# Interface mutations in a minibinder designed against a Slackia FeoA domain protein

The starting design was an 89-residue helical minibinder that rested its first and fourth helices against the target, a FeoA domain protein from Slackia.

Target sequence: MEDTALSAGAHNASTGVSMPSMPLSFLHVNESATIVSIHADEKLHHHLENMGFVEGASVTIASQNAGNIIVQVKGASIGLDKNMARKIIVG

Starting binder sequence: MSKEELERALEKRIRVFKIYLKLVYGVEVDLRAEDLYNKKSIEEQAELLYKIIREAKKEAGEDPDEEEELDKIIVKEILENAEKIAEKN

Predicted starting complex, target first:
Amino acid sequence: MEDTALSAGAHNASTGVSMPSMPLSFLHVNESATIVSIHADEKLHHHLENMGFVEGASVTIASQNAGNIIVQVKGASIGLDKNMARKIIVG
Amino acid sequence: MSKEELERALEKRIRVFKIYLKLVYGVEVDLRAEDLYNKKSIEEQAELLYKIIREAKKEAGEDPDEEEELDKIIVKEILENAEKIAEKN
């Protein structure tokens, strides 16, 4: 109960410099990760952002079949095909 | 790094890369640790893997020239993060 310094320090953000990262496709069902980067052209990038895929957002894999995935982001379930999924790097 | 540690690291890189090819393109390749061991740098290893992605895209009926920069980024991520990716898979 007296770990106030550890609890208070938990929100001191890391700089993110050496975070391990991977394509979204490597997450298992029910795993969560933080979006590190999105590598899409300008149109697709804006589309993904409108659906909640922004750097720093949390995503959770709801289902996965043959490289196509359904993720939860910002309380919505979004289907991504394999080509969209590989454009999203998480950490 | 001992020779055994290097060989294990290369095997993980290959395993993760093969998983990626199967997931994204449905393609299996015959790639072995000695194919990467002969490359003197991570950049040379990346070039080999990138060429293999281009062939996998052709087998899958995709345009190998489309999104080349993304392919290079993904190869770099696999080479740099294979151990953590292998733990998840």

The structures and binding effects described here, however reasonable they appear, were computed rather than measured. Target residues are labelled as such, and all others belong to the binder.

V16, I19 and Y20 of helix 1 gathered around target F26, together with I85 of helix 4. Target R86 formed salt bridges with E67 and D71, hydrogen-bonded to Y20 and lay against L70 and I74. Further along helix 4, E77, N81, K84 and K88 followed the target loop from P20 to M22, with K88 also reaching target H28 and E31. Each step mutated the template, meaning the best design up to that point.

Step 1. D71N+N81I+K88L scored below the starting design. The mutations removed the charges that paired with target R86 and E31, along with the amide that bonded to the backbone of target S21. The variant could not be placed reliably, and no single loss could be blamed.

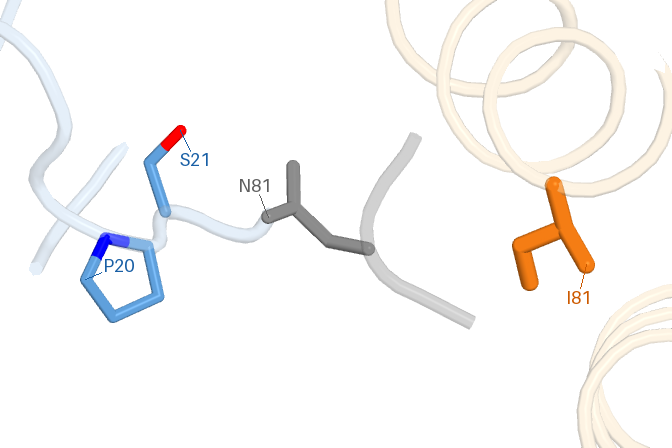
N81I overlaid on the template pose beside target P20 and S21, with the old side chain gray, the new one orange and target residues blue. Here and below, any dashes link polar atoms that lie close in one sampled model; the discussion ignores those that don't recur across predictions.

Step 2. D71I alone was predicted to diminish binding. Isoleucine cannot reproduce the aspartate's salt bridge with target R86, and the lack of a dependable pose suggested that this pair helped anchor helix 4.

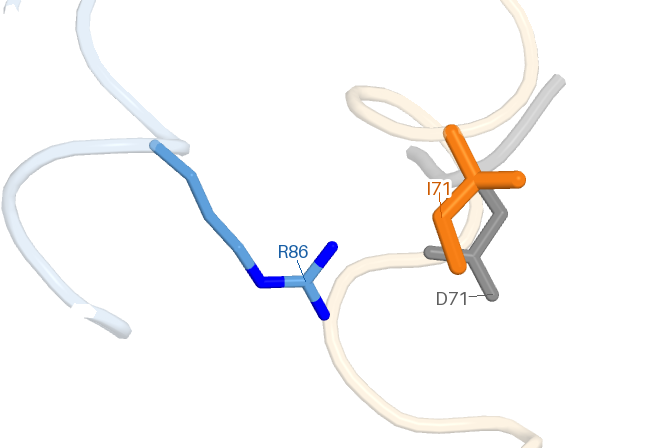
D71I overlaid on the template pose beside target R86.

Step 3. V24K was expected to hurt. In helix 1, V24 had hydrogen-bonded through its backbone to target K82. Lysine may have been repelled by target K82 and R86, although the variant's placement was too uncertain to show this.

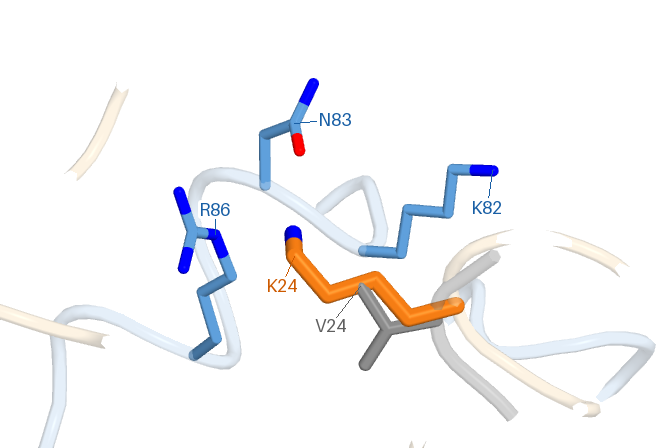
V24K overlaid on the template pose near target K82, N83 and R86.

Step 4. L23F+N81D+K84D gave a poorer predicted binder, with no well-defined pose. L23 had only grazed the target, whereas N81 and K84 had both rested on target P20. Two carboxylates may have suited that proline poorly, but the bulkier residue at position 23 could also have contributed.

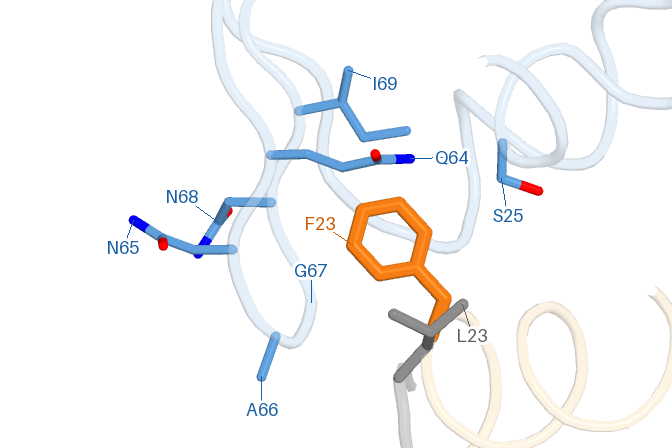
L23F with target S25 and the target segment from Q64 to I69.

Step 5. N81E scored below the template and left the binder's position unresolved. N81 had contacted target P20 and hydrogen-bonded to the backbone of target S21. Glutamate is longer, charged and lacks a side-chain hydrogen-bond donor, any of which might have spoiled that fit.

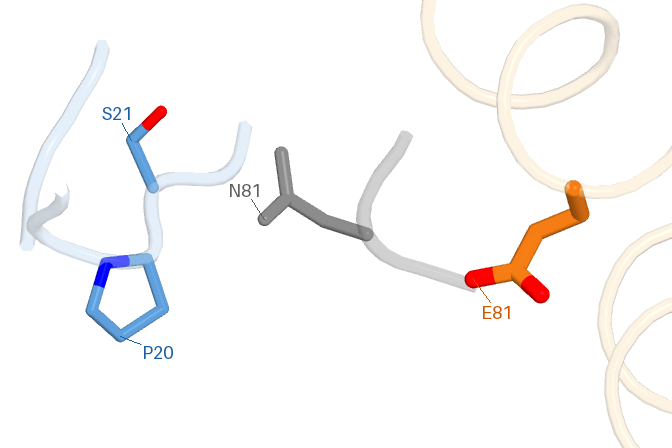
N81E overlaid on the template pose beside target P20 and S21.

Step 6. V16W was predicted to diminish binding. Valine had belonged to the hydrophobic cluster around target F26, where a much larger indole may not have fitted. No reliable complex emerged to confirm this.

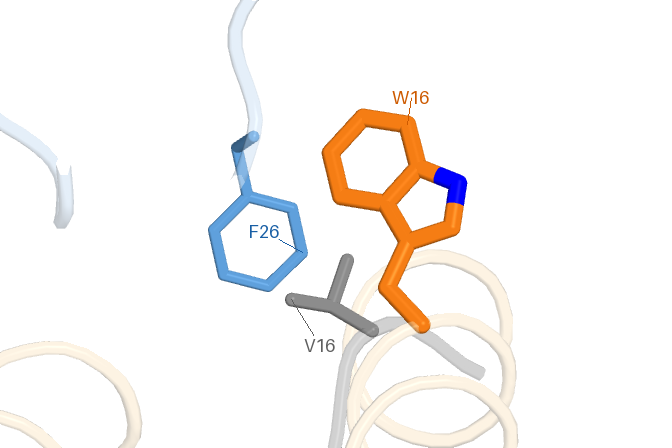
V16W overlaid on the template pose beside target F26.

Step 7. K58E+I73E+N81I was expected to hurt, and its docking was uncertain. K58 had made no lasting target contact, so the likelier causes were a charge where I73 had met target H39 and the loss of the N81 amide.

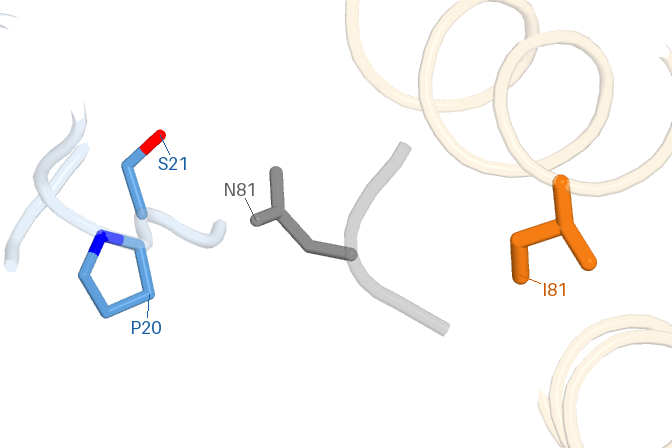
N81I overlaid on the template pose with target P20 and S21.

Step 8. K88R scored far above the starting design and became the template. Arginine kept the salt bridge with target E31 and contact with target M22 and H28, while adding packing against target P20 and a hydrogen bond to the backbone of target F26. I85 also reached target P20, and N89 bonded to target H28. The broad guanidinium group, with its several donors, probably served the acid and the backbone together better than lysine could.

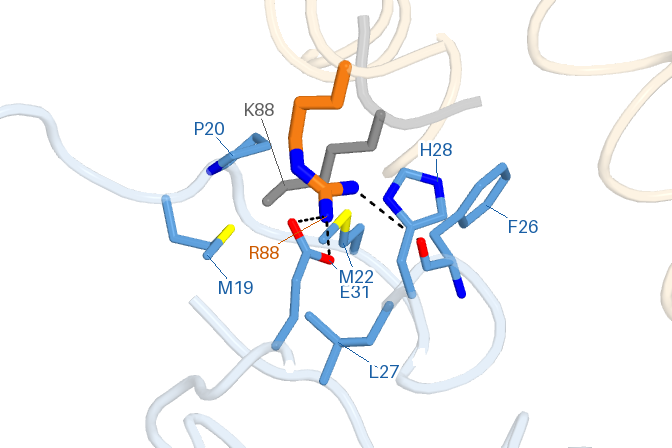
K88R among target P20, M22, F26, H28 and E31.

Step 9. Y25I+L70A+I73V was a poorer predicted binder than the new template. Position 25 stayed marginal, A70 still met target R86 and K87, and V73 touched target I89 as well as H39. L23 gained contact with target F26, while E62 replaced E67 in a salt bridge with target R86. Smaller side chains may have packed less fully, but the contacts offered no clear explanation.

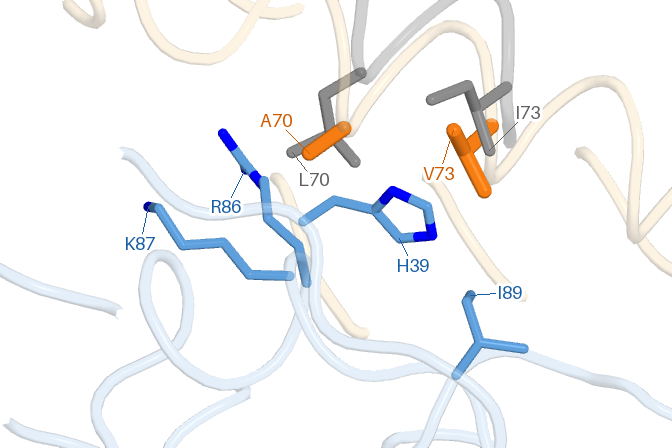
L70A+I73V with target H39, R86, K87 and I89.

Step 10. L23M+V24Q+E59K was predicted to boost binding, and all three mutations were carried forward. M23 settled against target S25 and F26, which leucine had only brushed. Q24 kept the backbone bond to target K82, added hydrogen bonds to that residue's backbone and to target N83, and lay against target K82 and R86. K59 made no steady contact, and N89 lost its bond to target H28. The helix 1 pair probably supplied the gain, though neither was tested alone.

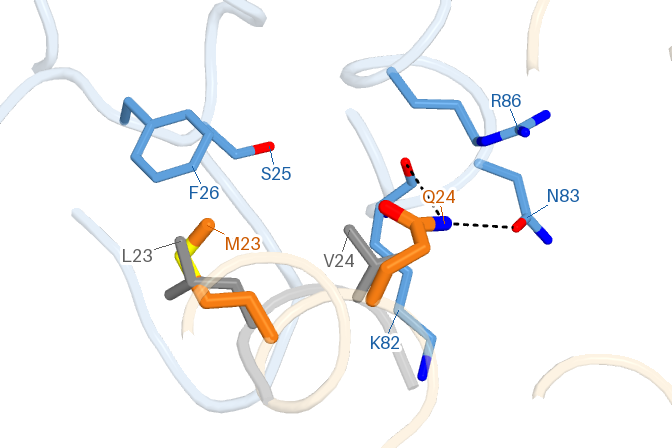
L23M+V24Q with target S25, F26, K82, N83 and R86.

Step 11. I74Q+N81I+R88L scored far below the template and had no trustworthy pose. It put a polar group where I74 had packed against target P23 and R86, and removed the side chains bonding to target S21, F26 and E31. Any of these mismatches could have mattered.

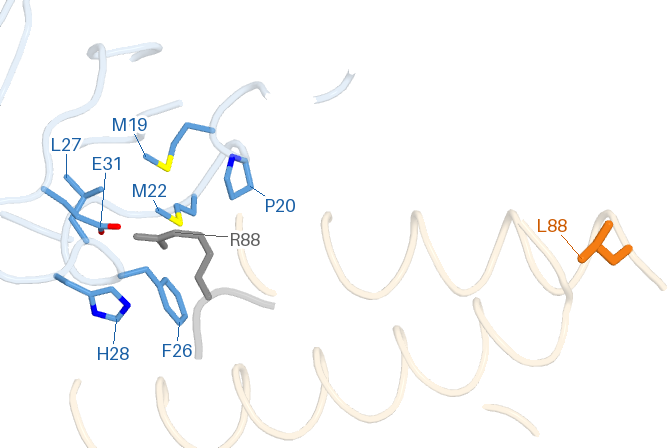
R88L overlaid on the template pose near target P20, F26, H28 and E31.

Step 12. V16S+K84G+R88S was expected to hurt greatly. It cut back side chains that had met target F26, P20 and E31, and glycine may also have destabilized helix 4. The variant found no convincing placement.

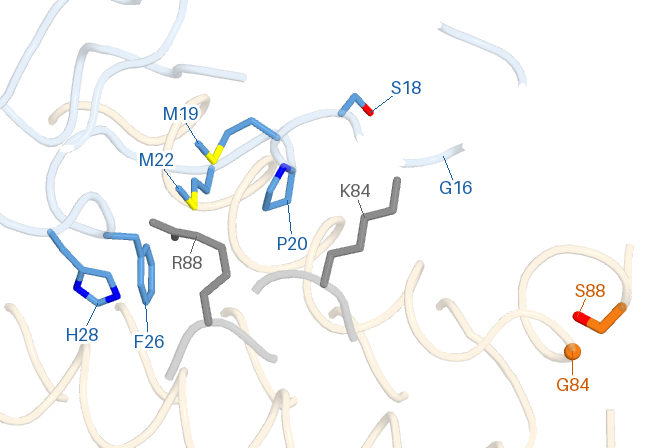
K84G+R88S overlaid on the template pose near target S18, P20, M22, F26 and H28.

Step 13. K84A scored about level with the template and was not retained. Alanine still touched target P20, although N81 no longer did, suggesting that the lysine's length and charge contributed little here.

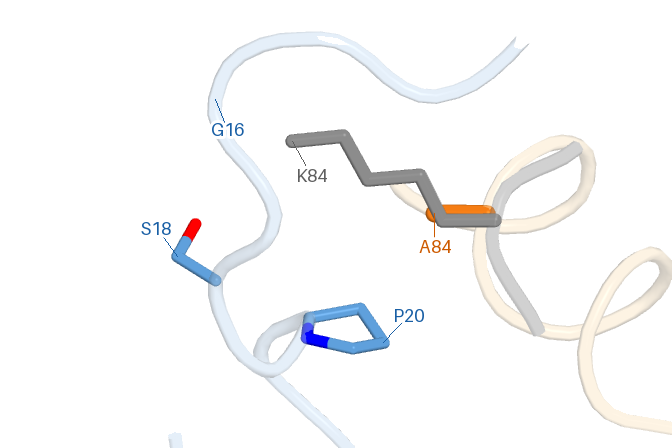
K84A with target G16, S18 and P20.

Step 14. M23K left predicted binding essentially unchanged, so the template stood. Packing against target S25 and F26 gave way to glancing contacts, and hydrogen bonds from Q24 to target N83 and Y25 to target R86 disappeared. These losses apparently cost little, hinting that methionine had not been essential to the gain in step 10.

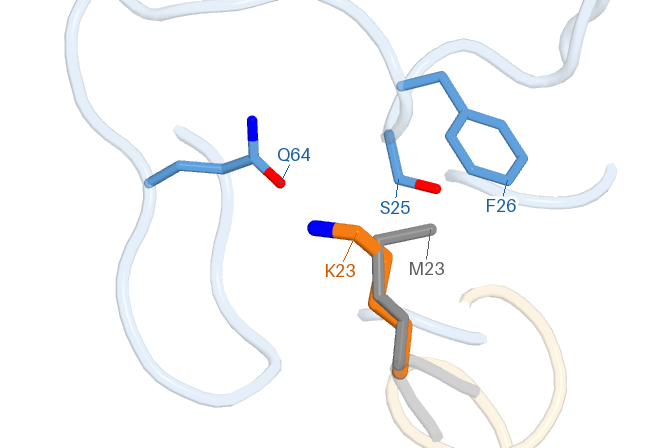
M23K with target S25, F26 and Q64.

Step 15. K12A was expected neither to help nor to hurt, and was not adopted. Neither residue at this helix 1 position steadily engaged the target. A bond from the R88 backbone to target H28 was lost without evident penalty.

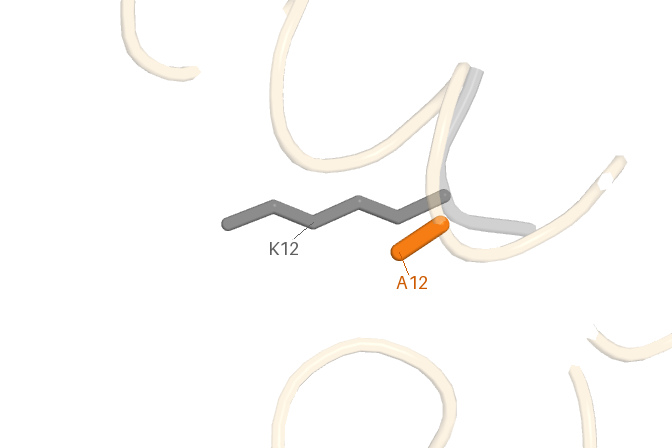
K12A, with no target residue near enough to be drawn.

Step 16. D71S produced a far poorer predicted binder that could not be positioned with confidence. A small polar residue had now fared badly where a hydrophobic one had in step 2, pointing to the lost salt bridge with target R86 as the shared cause.

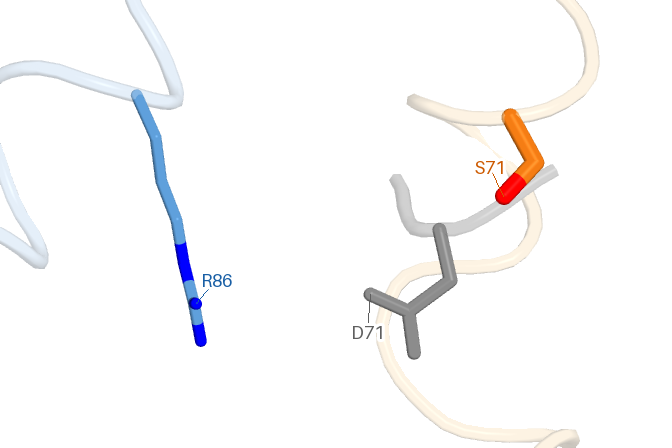
D71S overlaid on the template pose beside target R86.

Step 17. E77I was expected to help and entered the template. This helix 4 position exchanged a hydrogen bond to target S21 for packing against target S21 and I89, while K84 gained a bond to target S18. A branched nonpolar side chain plausibly suited the neighbourhood of target I89 better than a carboxylate, which is costly to withdraw from water.

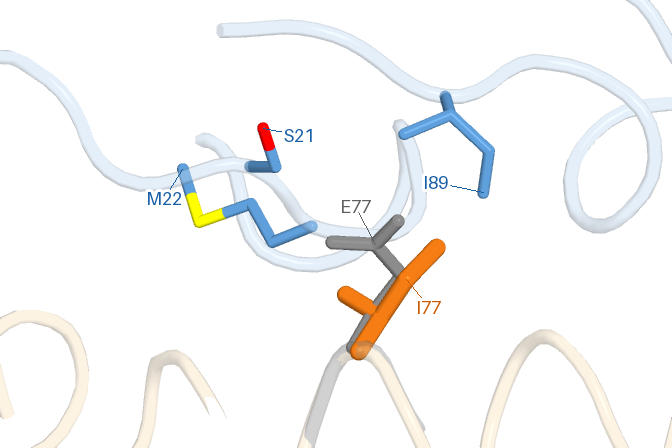
E77I with target S21, M22 and I89.

Step 18. I19A+I85T+R88K was predicted to diminish binding sharply. All three positions lost contact with target F26, and position 88 no longer paired with target E31. The binder shifted, and I77 left target S21. Thinning the hydrophobic cluster while undoing step 8 probably loosened this end of the interface.

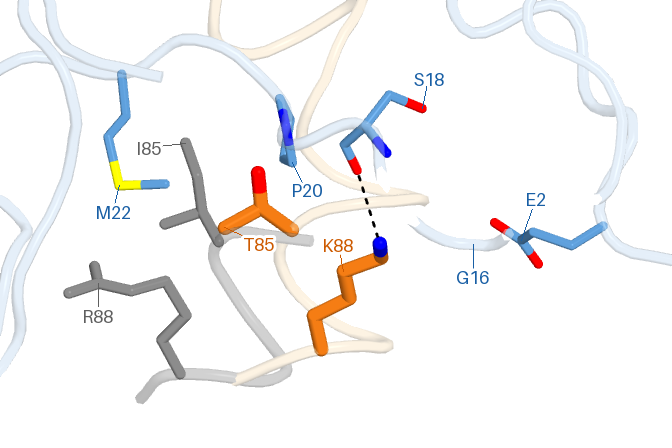
I85T+R88K near target S18, P20 and M22, with the earlier binder overlaid on the new pose.

Step 19. Q24Y+D71W+I74D scored far below the template. Y24 traded bonds with target K82 for contacts with target P23, S25, A85 and R86, while D74 bonded to target H39 and W71 had no stable partner. Target R86 gained Y25 and E62 but lost its interactions with Y20, E67 and positions 70, 71 and 74. That disruption likely outweighed the new contacts.

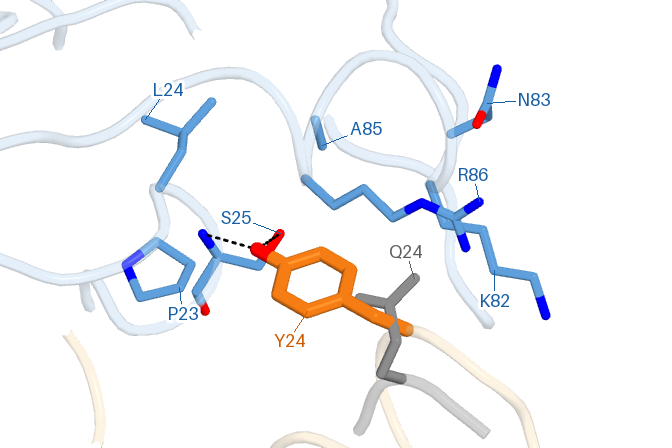
Q24Y with target P23, S25, K82, A85 and R86.

The best design was that of step 17, carrying L23M+V24Q+E59K+E77I+K88R. It was a far better predicted binder than the starting design, with a confidently modelled interface.

Final binder sequence: MSKEELERALEKRIRVFKIYLKMQYGVEVDLRAEDLYNKKSIEEQAELLYKIIREAKKKAGEDPDEEEELDKIIVKIILENAEKIAERN

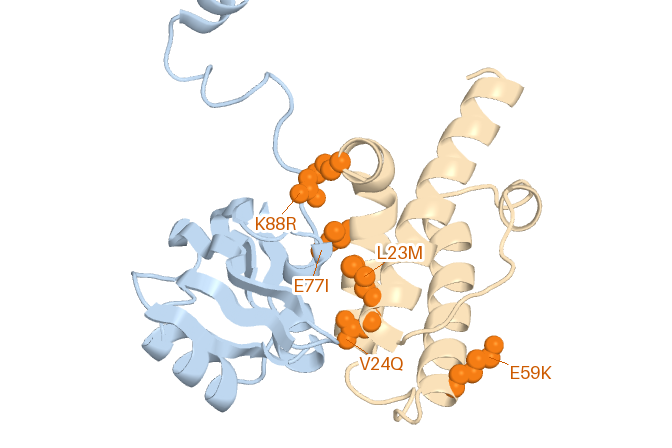
The final complex, with the target pale blue, the binder pale orange and side chains that differ from the start as orange spheres.

Overall, the predictions favored a binder that held target F26, target R86 and the loop around target P20 together. Target F26 was best served by hydrophobic V16, I19, Y20 and I85. Target R86 called for an acid at position 71, accompanied by E67, a hydrogen bond from Y20 and packing from L70 and I74. Along the loop, the preferred residues were nonpolar I77, the short amide of N81 and especially R88, which linked target E31 to the backbone of target F26. Neutral, polar Q24 appeared to suit target K82, although its effect was not isolated, while positions 12 and 84 tolerated alanine and position 23 tolerated lysine. The predictions disfavored removing the charge at 71, tryptophan at 16, lysine at 24, glutamate at 81, and combinations that shrank the hydrophobic contacts or replaced R88.